Biochemist: The target is the bacterial RNA-binding protein KhpA: MKDLVEFIAKSLVDHPEEVRVDEVRRGEATVVELRVAPDDLGRVIGRQGRTARAMRNLIAAAERGGSRTILDILD

The starting binder is: QKKKKKIMKRIIKEIKDYGKLLYKKGSKENYEDVLIEFKILLKLVKKNLPDDEELYEELLDEIEEFEAAYNYNQ

Structural biologist: Every structure and outcome here is computed, not measured in an assay.

Biochemist: The first variant is p.Ile36Asp/p.Tyr56Ile. The binder's Ile36 rests against target Arg50 and Ala54; Tyr56 has no consistent contact. If these were the only differences, would predicted binding remain the same?

Structural biologist: Yes, about the same, so the starting design stays the running best. Asp36 forms a salt bridge with target Arg50, but binder Glu32 and Asp33 lose theirs, perhaps cancelling the gain. Ile56 makes no lasting contact.

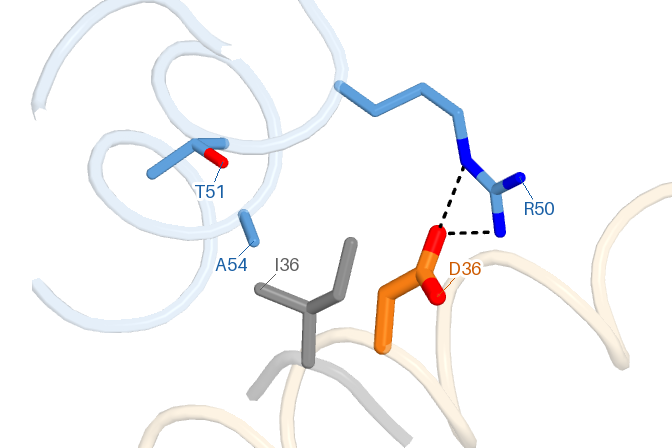
The p.Ile36Asp site with Arg50, Thr51 and Ala54; old side chains are gray, new ones orange and target residues blue. The close-ups each come from a single predicted structure, whose polar contacts are dashed; the text counts only contacts that most of the models share.

Biochemist: Take p.Asp33Glu/p.Ile36Asp/p.Glu37Asp/p.Ile40Leu, all in helix 2. Besides Ile36's contacts, Asp33 pairs with target Arg50 and Arg53, Glu37 touches Ala54 and hydrogen-bonds to Asn57, and Ile40 meets Leu12 and Leu58. Does this improve predicted binding, or is it a liability?

Structural biologist: It improves it, and becomes the running best. Glu33 and Asp37 hydrogen-bond to target Asn57, Asp36 pairs with Arg53, and Leu40 adds Ala54 and Met55 to its nonpolar neighbours. Fuller packing may help, but no single mutation can be credited.

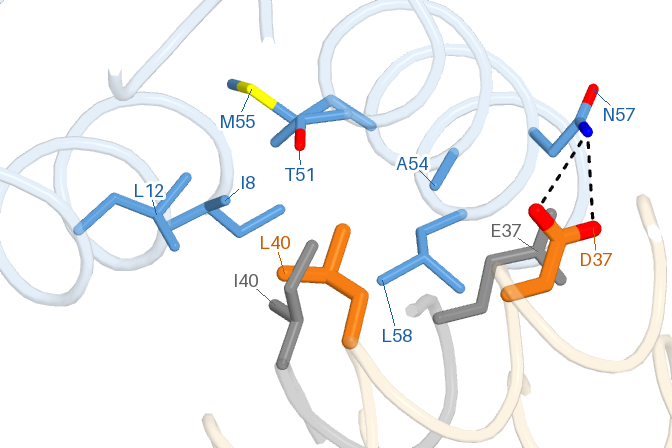
The p.Ile40Leu/p.Glu37Asp sites with target Leu12, Ala54, Met55, Asn57 and Leu58.

Biochemist: Leu44, in helix 2, lies against target Ile8. Can you tell me whether p.Leu44Asp improves or worsens modelled binding?

Structural biologist: Worsens it greatly, leaving no reliable pose. A carboxylate would probably shed water here without finding a partner on the greasy surface.

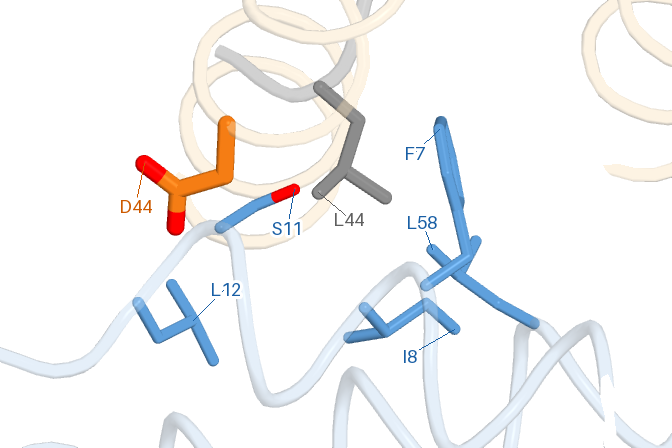
The p.Leu44Asp variant overlaid on the earlier pose, with target Phe7, Ile8 and Ser11.

Biochemist: Asp37 hydrogen-bonds to target Asn57. What does p.Asp37Phe do to predicted affinity?

Structural biologist: Lowers it sharply; the binder can't be placed with confidence. Phenylalanine cannot keep that hydrogen bond, and its ring may crowd the target's helix.

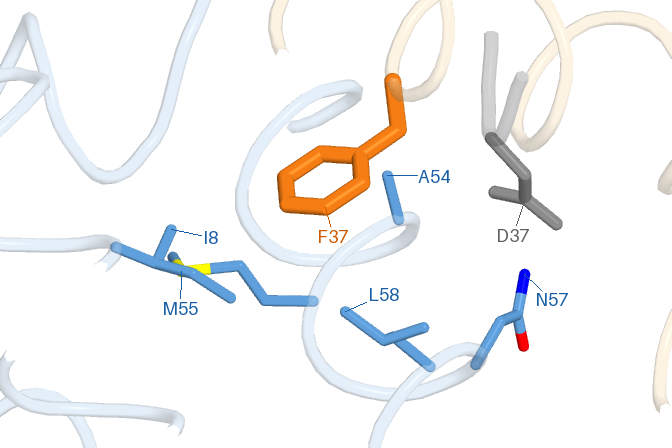
The p.Asp37Phe site with target Ala54, Asn57 and Leu58.

Biochemist: In helix 1, Met8 touches target Phe7 and Ile15 touches Leu58. With p.Met8Arg/p.Ile15Val, would predicted binding match the running best's?

Structural biologist: No, it would fall steeply, with no dependable pose. Adding charge beside an aromatic ring or shortening a hydrophobic contact could each be responsible.

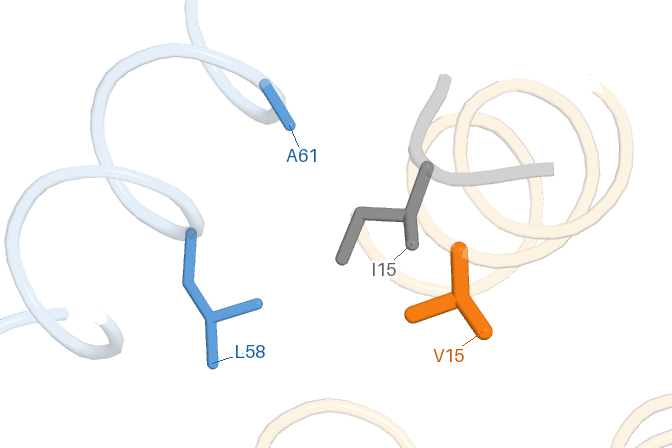
The p.Ile15Val site overlaid on the earlier pose, with target Leu58 and Ala61.

Biochemist: Lys4 leans on target Phe7, while Arg10 touches Ala62 and hydrogen-bonds to its backbone. Is p.Lys4Met/p.Arg10Lys a predicted improvement or a liability?

Structural biologist: An improvement, and both carry forward. Met4 and Lys10 keep those contacts, and binder Leu44 regains an earlier one with target Phe7. Uncharged methionine may suit the ring better, though its effect isn't isolated.

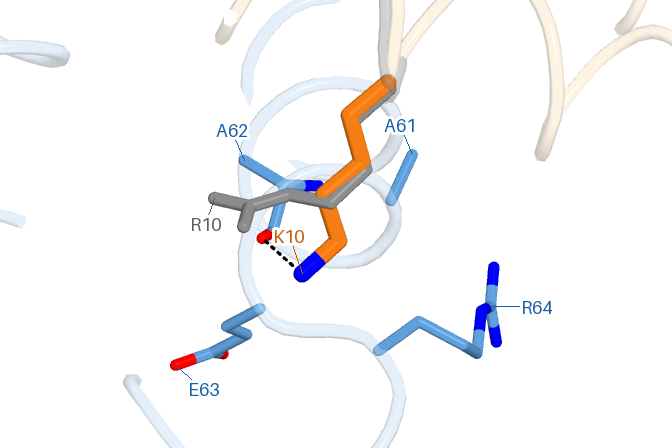
The p.Arg10Lys site with target Ala61, Ala62, Glu63 and Arg64.

Biochemist: Leu44 now sits against target Phe7 and Ile8. Does p.Leu44Ile improve or worsen computed binding?

Structural biologist: Neither; it looks neutral, so leucine stays. Ile44 keeps both partners and reaches target Ser11. Hydrophobic character seems to matter more here than branching.

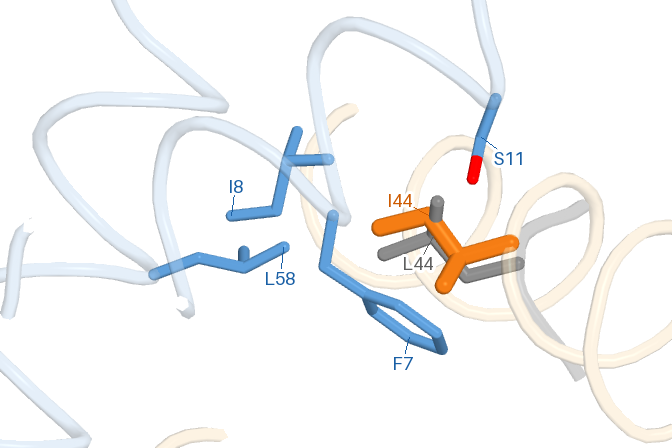
The p.Leu44Ile site with target Phe7, Ile8 and Ser11.

Biochemist: Ile15 only grazes target Leu58 and Ala61 at this point. What does p.Ile15Leu do to expected affinity?

Structural biologist: Nothing meaningful, and isoleucine remains. Leu15 just brushes target Leu58, so this edge position apparently accepts either isomer.

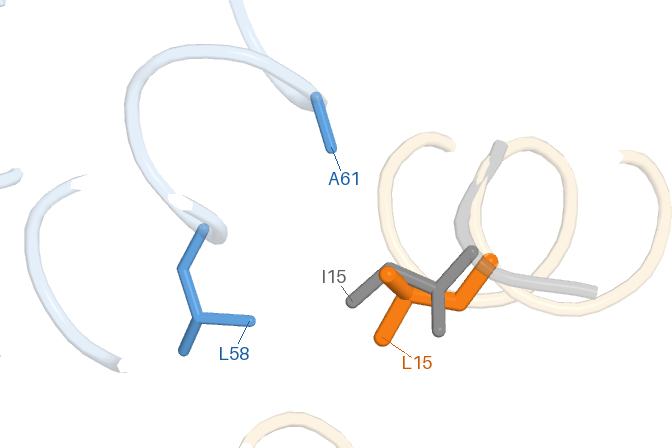
The p.Ile15Leu site with target Leu58 and Ala61.

Biochemist: Asp37 hydrogen-bonds to target Asn57 and touches Leu58; Leu44 covers Phe7 and Ile8. If p.Asp37Phe/p.Leu44Phe were the only difference, would predicted binding remain the same?

Structural biologist: No, it would decrease drastically, without a credible pose. Since p.Asp37Phe did that alone, this says little about phenylalanine at 44.

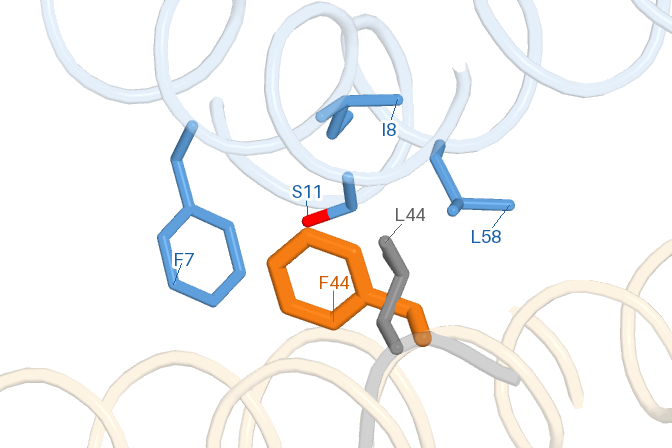
The p.Leu44Phe site overlaid on the earlier pose, with target Phe7, Ile8 and Leu58.

Biochemist: Glu33 lies along target Arg53 and hydrogen-bonds to Asn57; Leu40 nestles among Ala54, Met55 and Leu58. Does p.Glu33Lys/p.Leu40Phe help modelled binding, or is it a liability?

Structural biologist: It's a severe liability, and no trustworthy pose emerges. Lysine could repel target Arg53, or phenylalanine could overfill the leucine's space; the two can't be separated.

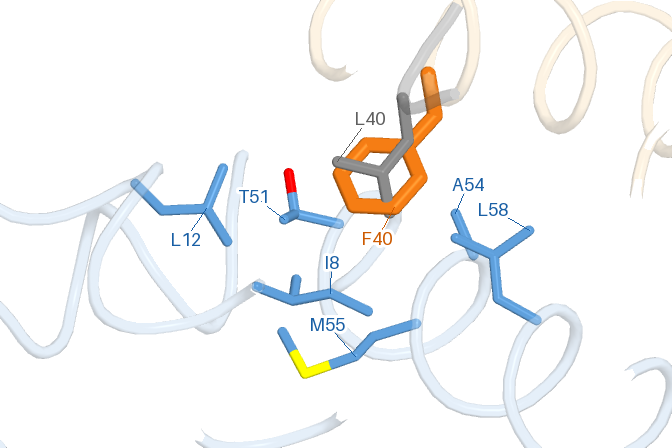
The p.Leu40Phe site with target Leu12, Ala54, Met55 and Leu58.

Biochemist: Gly19, in helix 1, has no regular contact with the target. Can you tell me whether p.Gly19Ala improves or worsens predicted binding?

Structural biologist: Neither, so it isn't kept. Ala19 stays off the interface, though binder Asp36 picks up contact with target Arg50. Alanine generally favors helices, but no benefit shows.

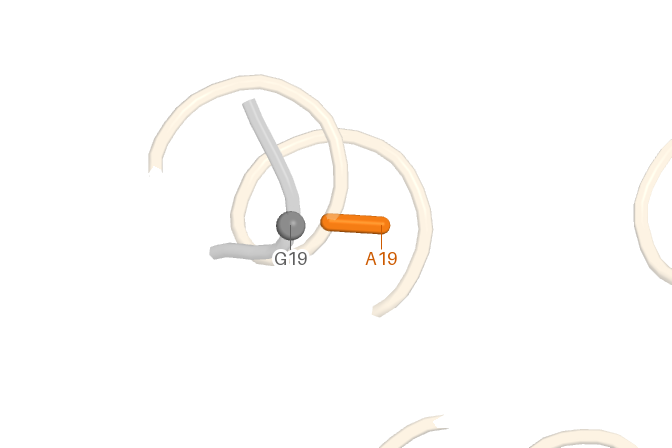
The p.Gly19Ala site, with no target residue close enough to draw.

Biochemist: Leu22, further along that helix, also lacks a consistent target contact. What does p.Leu22Ala do to computed affinity?

Structural biologist: Raises it, giving a new running best. Ala22 doesn't engage the target either, so the contacts don't explain the gain.

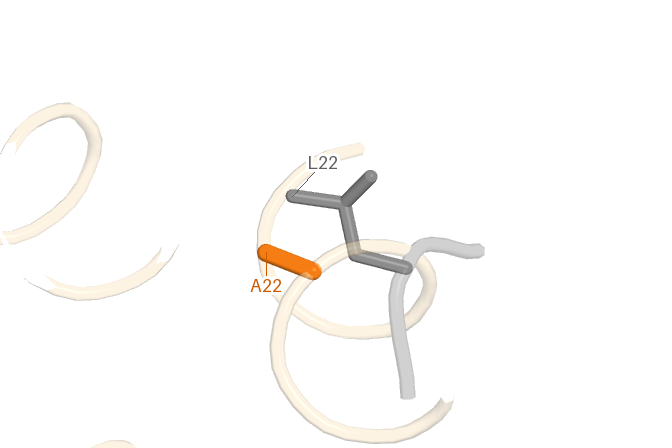
The p.Leu22Ala site, with no target residue near enough to show.

Biochemist: Consider p.Met8Lys/p.Ile15Val/p.Tyr18Val/p.Leu40Arg. Met8 touches target Phe7, Ile15 skims Leu58, Tyr18 skims Asn57, and Leu40 is surrounded by Ile8, Leu12, Ala54, Met55 and Leu58. Would predicted binding remain the same?

Structural biologist: No, it would plunge, with no convincing pose. Burying arginine in that hydrophobic patch is a plausible cause, but the variant also repeats the earlier pairing of a positive charge at 8 with Val15.

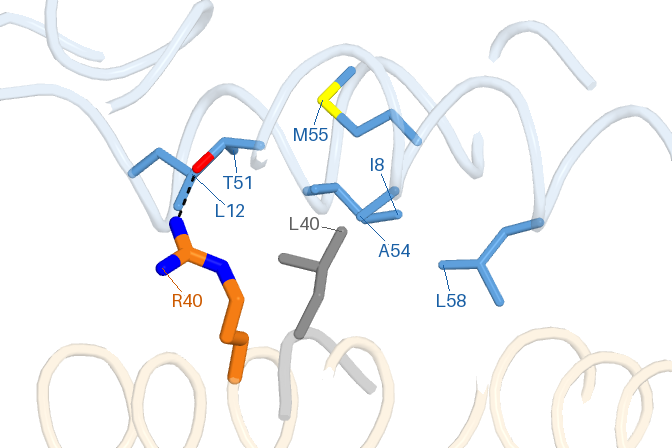
The p.Leu40Arg site with target Ile8, Leu12, Met55 and Leu58.

Biochemist: Glu33 still meets target Arg53 and Asn57, while Lys47, in helix 2, touches Ser11 and hydrogen-bonds to its backbone. Is p.Glu33Phe/p.Lys47Arg expected to improve binding or be a liability?

Structural biologist: Neither; it's neutral and isn't adopted. Phe33 rests on target Arg53 without the Asn57 bond, and Arg47 moves its hydrogen bond to the backbone of target Lys10. Binder Met8 and Lys43 lose contacts. Position 33 seems not to require an acid.

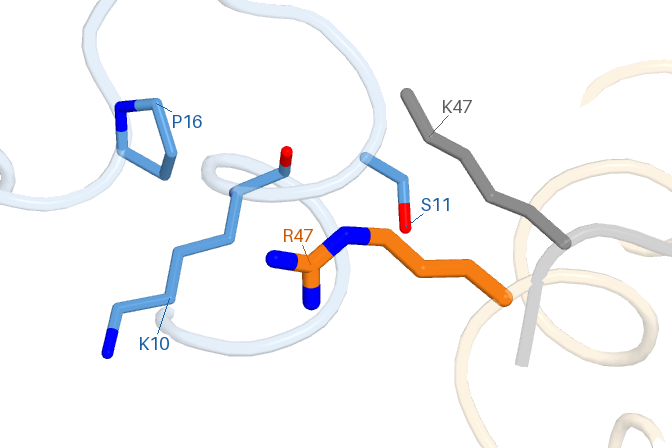
The p.Lys47Arg site with target Lys10, Ser11 and Pro16.

Biochemist: Lys43, a helical turn earlier, lies against target Leu12. Does p.Lys43Phe improve or worsen predicted binding?

Structural biologist: Improves it, and it carries forward. Phe43 covers target Ser11 and Leu12, although binder Leu40 loses Leu12 and Met8 loses Phe7. The ring probably shields this nonpolar spot better than a flexible, charged chain.

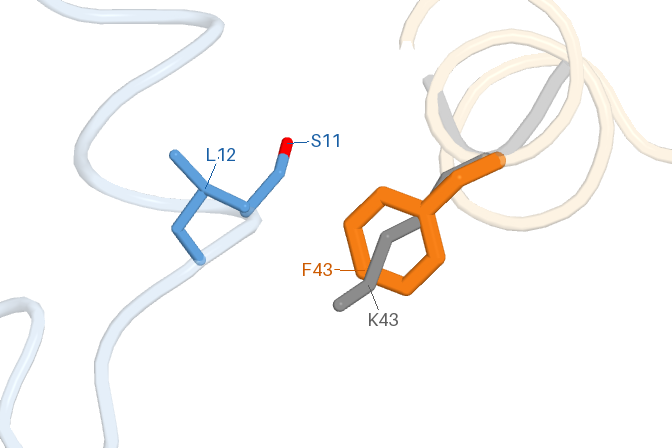
The p.Lys43Phe site with target Ser11 and Leu12.

Biochemist: Glu14, in helix 1, touches target Ala61 and forms a salt bridge with Arg64; Leu44 contacts Phe7 and Ile8. What does p.Glu14Pro/p.Leu44Met do to modelled affinity?

Structural biologist: Lowers it. Met44 keeps leucine's partners, and Pro14 still touches target Ala61 and Arg64, but the salt bridge is gone. Binder Lys10 and Ile11 lose contacts too, despite gains elsewhere. Proline distorting the helix is a likely explanation, though methionine may contribute.

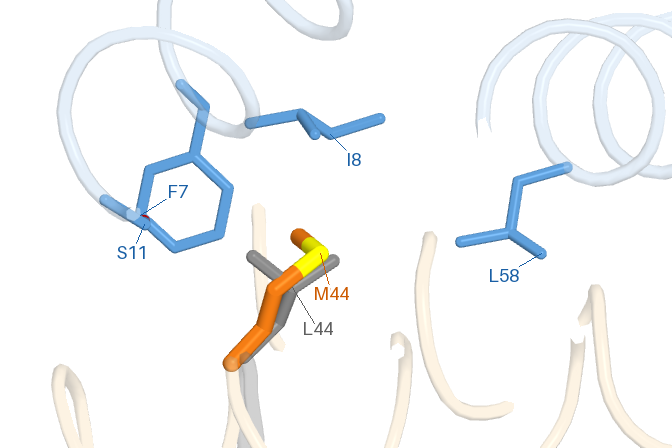
The p.Leu44Met site with target Phe7, Ile8 and Leu58.

Biochemist: Lys24, in helix 1, makes no sustained target contact. If p.Lys24Ala were the only difference from the running best, would predicted binding remain the same?

Structural biologist: Yes, roughly, so lysine stays. Binder Glu33 regains its hydrogen bond to target Asn57, but Ala24 remains off the interface, which probably explains the small effect.

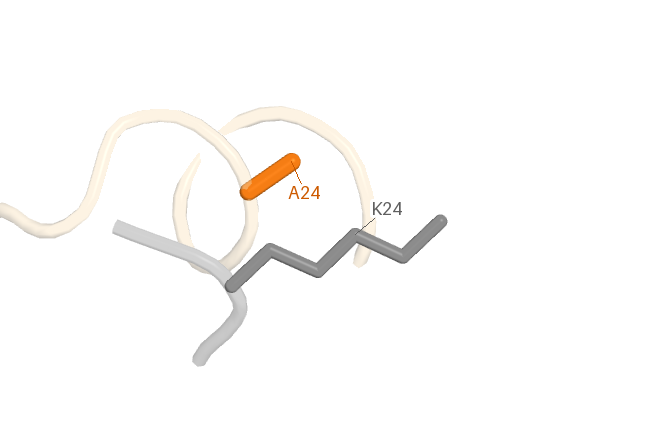
The p.Lys24Ala site, with no target residue close enough to draw.

Biochemist: Which design is best overall?

Structural biologist: The one combining p.Lys4Met/p.Arg10Lys/p.Leu22Ala/p.Asp33Glu/p.Ile36Asp/p.Glu37Asp/p.Ile40Leu/p.Lys43Phe. It is predicted to bind far better than the start, with a confidently modelled interface: QKKMKKIMKKIIKEIKDYGKLAYKKGSKENYEEVLDDFKLLLFLVKKNLPDDEELYEELLDEIEEFEAAYNYNQ

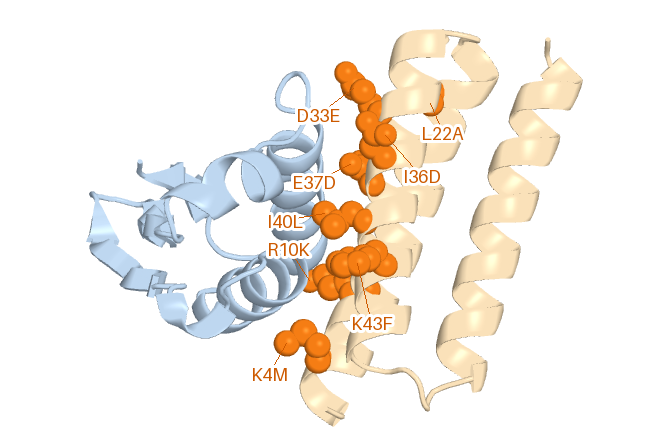
The final complex, target pale blue and binder pale orange, with side chains that differ from the start as orange spheres.

Biochemist: What does this target want from a binder?

Structural biologist: The predictions favor a hydrophobic centre. That means leucine at binder position 40 against target Ala54, Met55 and Leu58, leucine or isoleucine at 44 against Phe7 and Ile8, and phenylalanine at 43 over Ser11 and Leu12. Binder Met4, Ile11 and Leu41 extend that surface.

Around it, they favor polar partners: binder Asp37 for target Asn57, and the acids Glu14, Glu33 and Asp36 for Arg64, Arg53 and Arg50, though 33 appears flexible. Binder Lys10 and Lys47 hydrogen-bond to the target's backbone.

They argue most clearly against aspartate at 44 and phenylalanine at 37. Arginine or phenylalanine at 40, lysine at 33, proline at 14, and a positive charge at 8 with valine at 15 also look best avoided, though each appeared only alongside other mutations.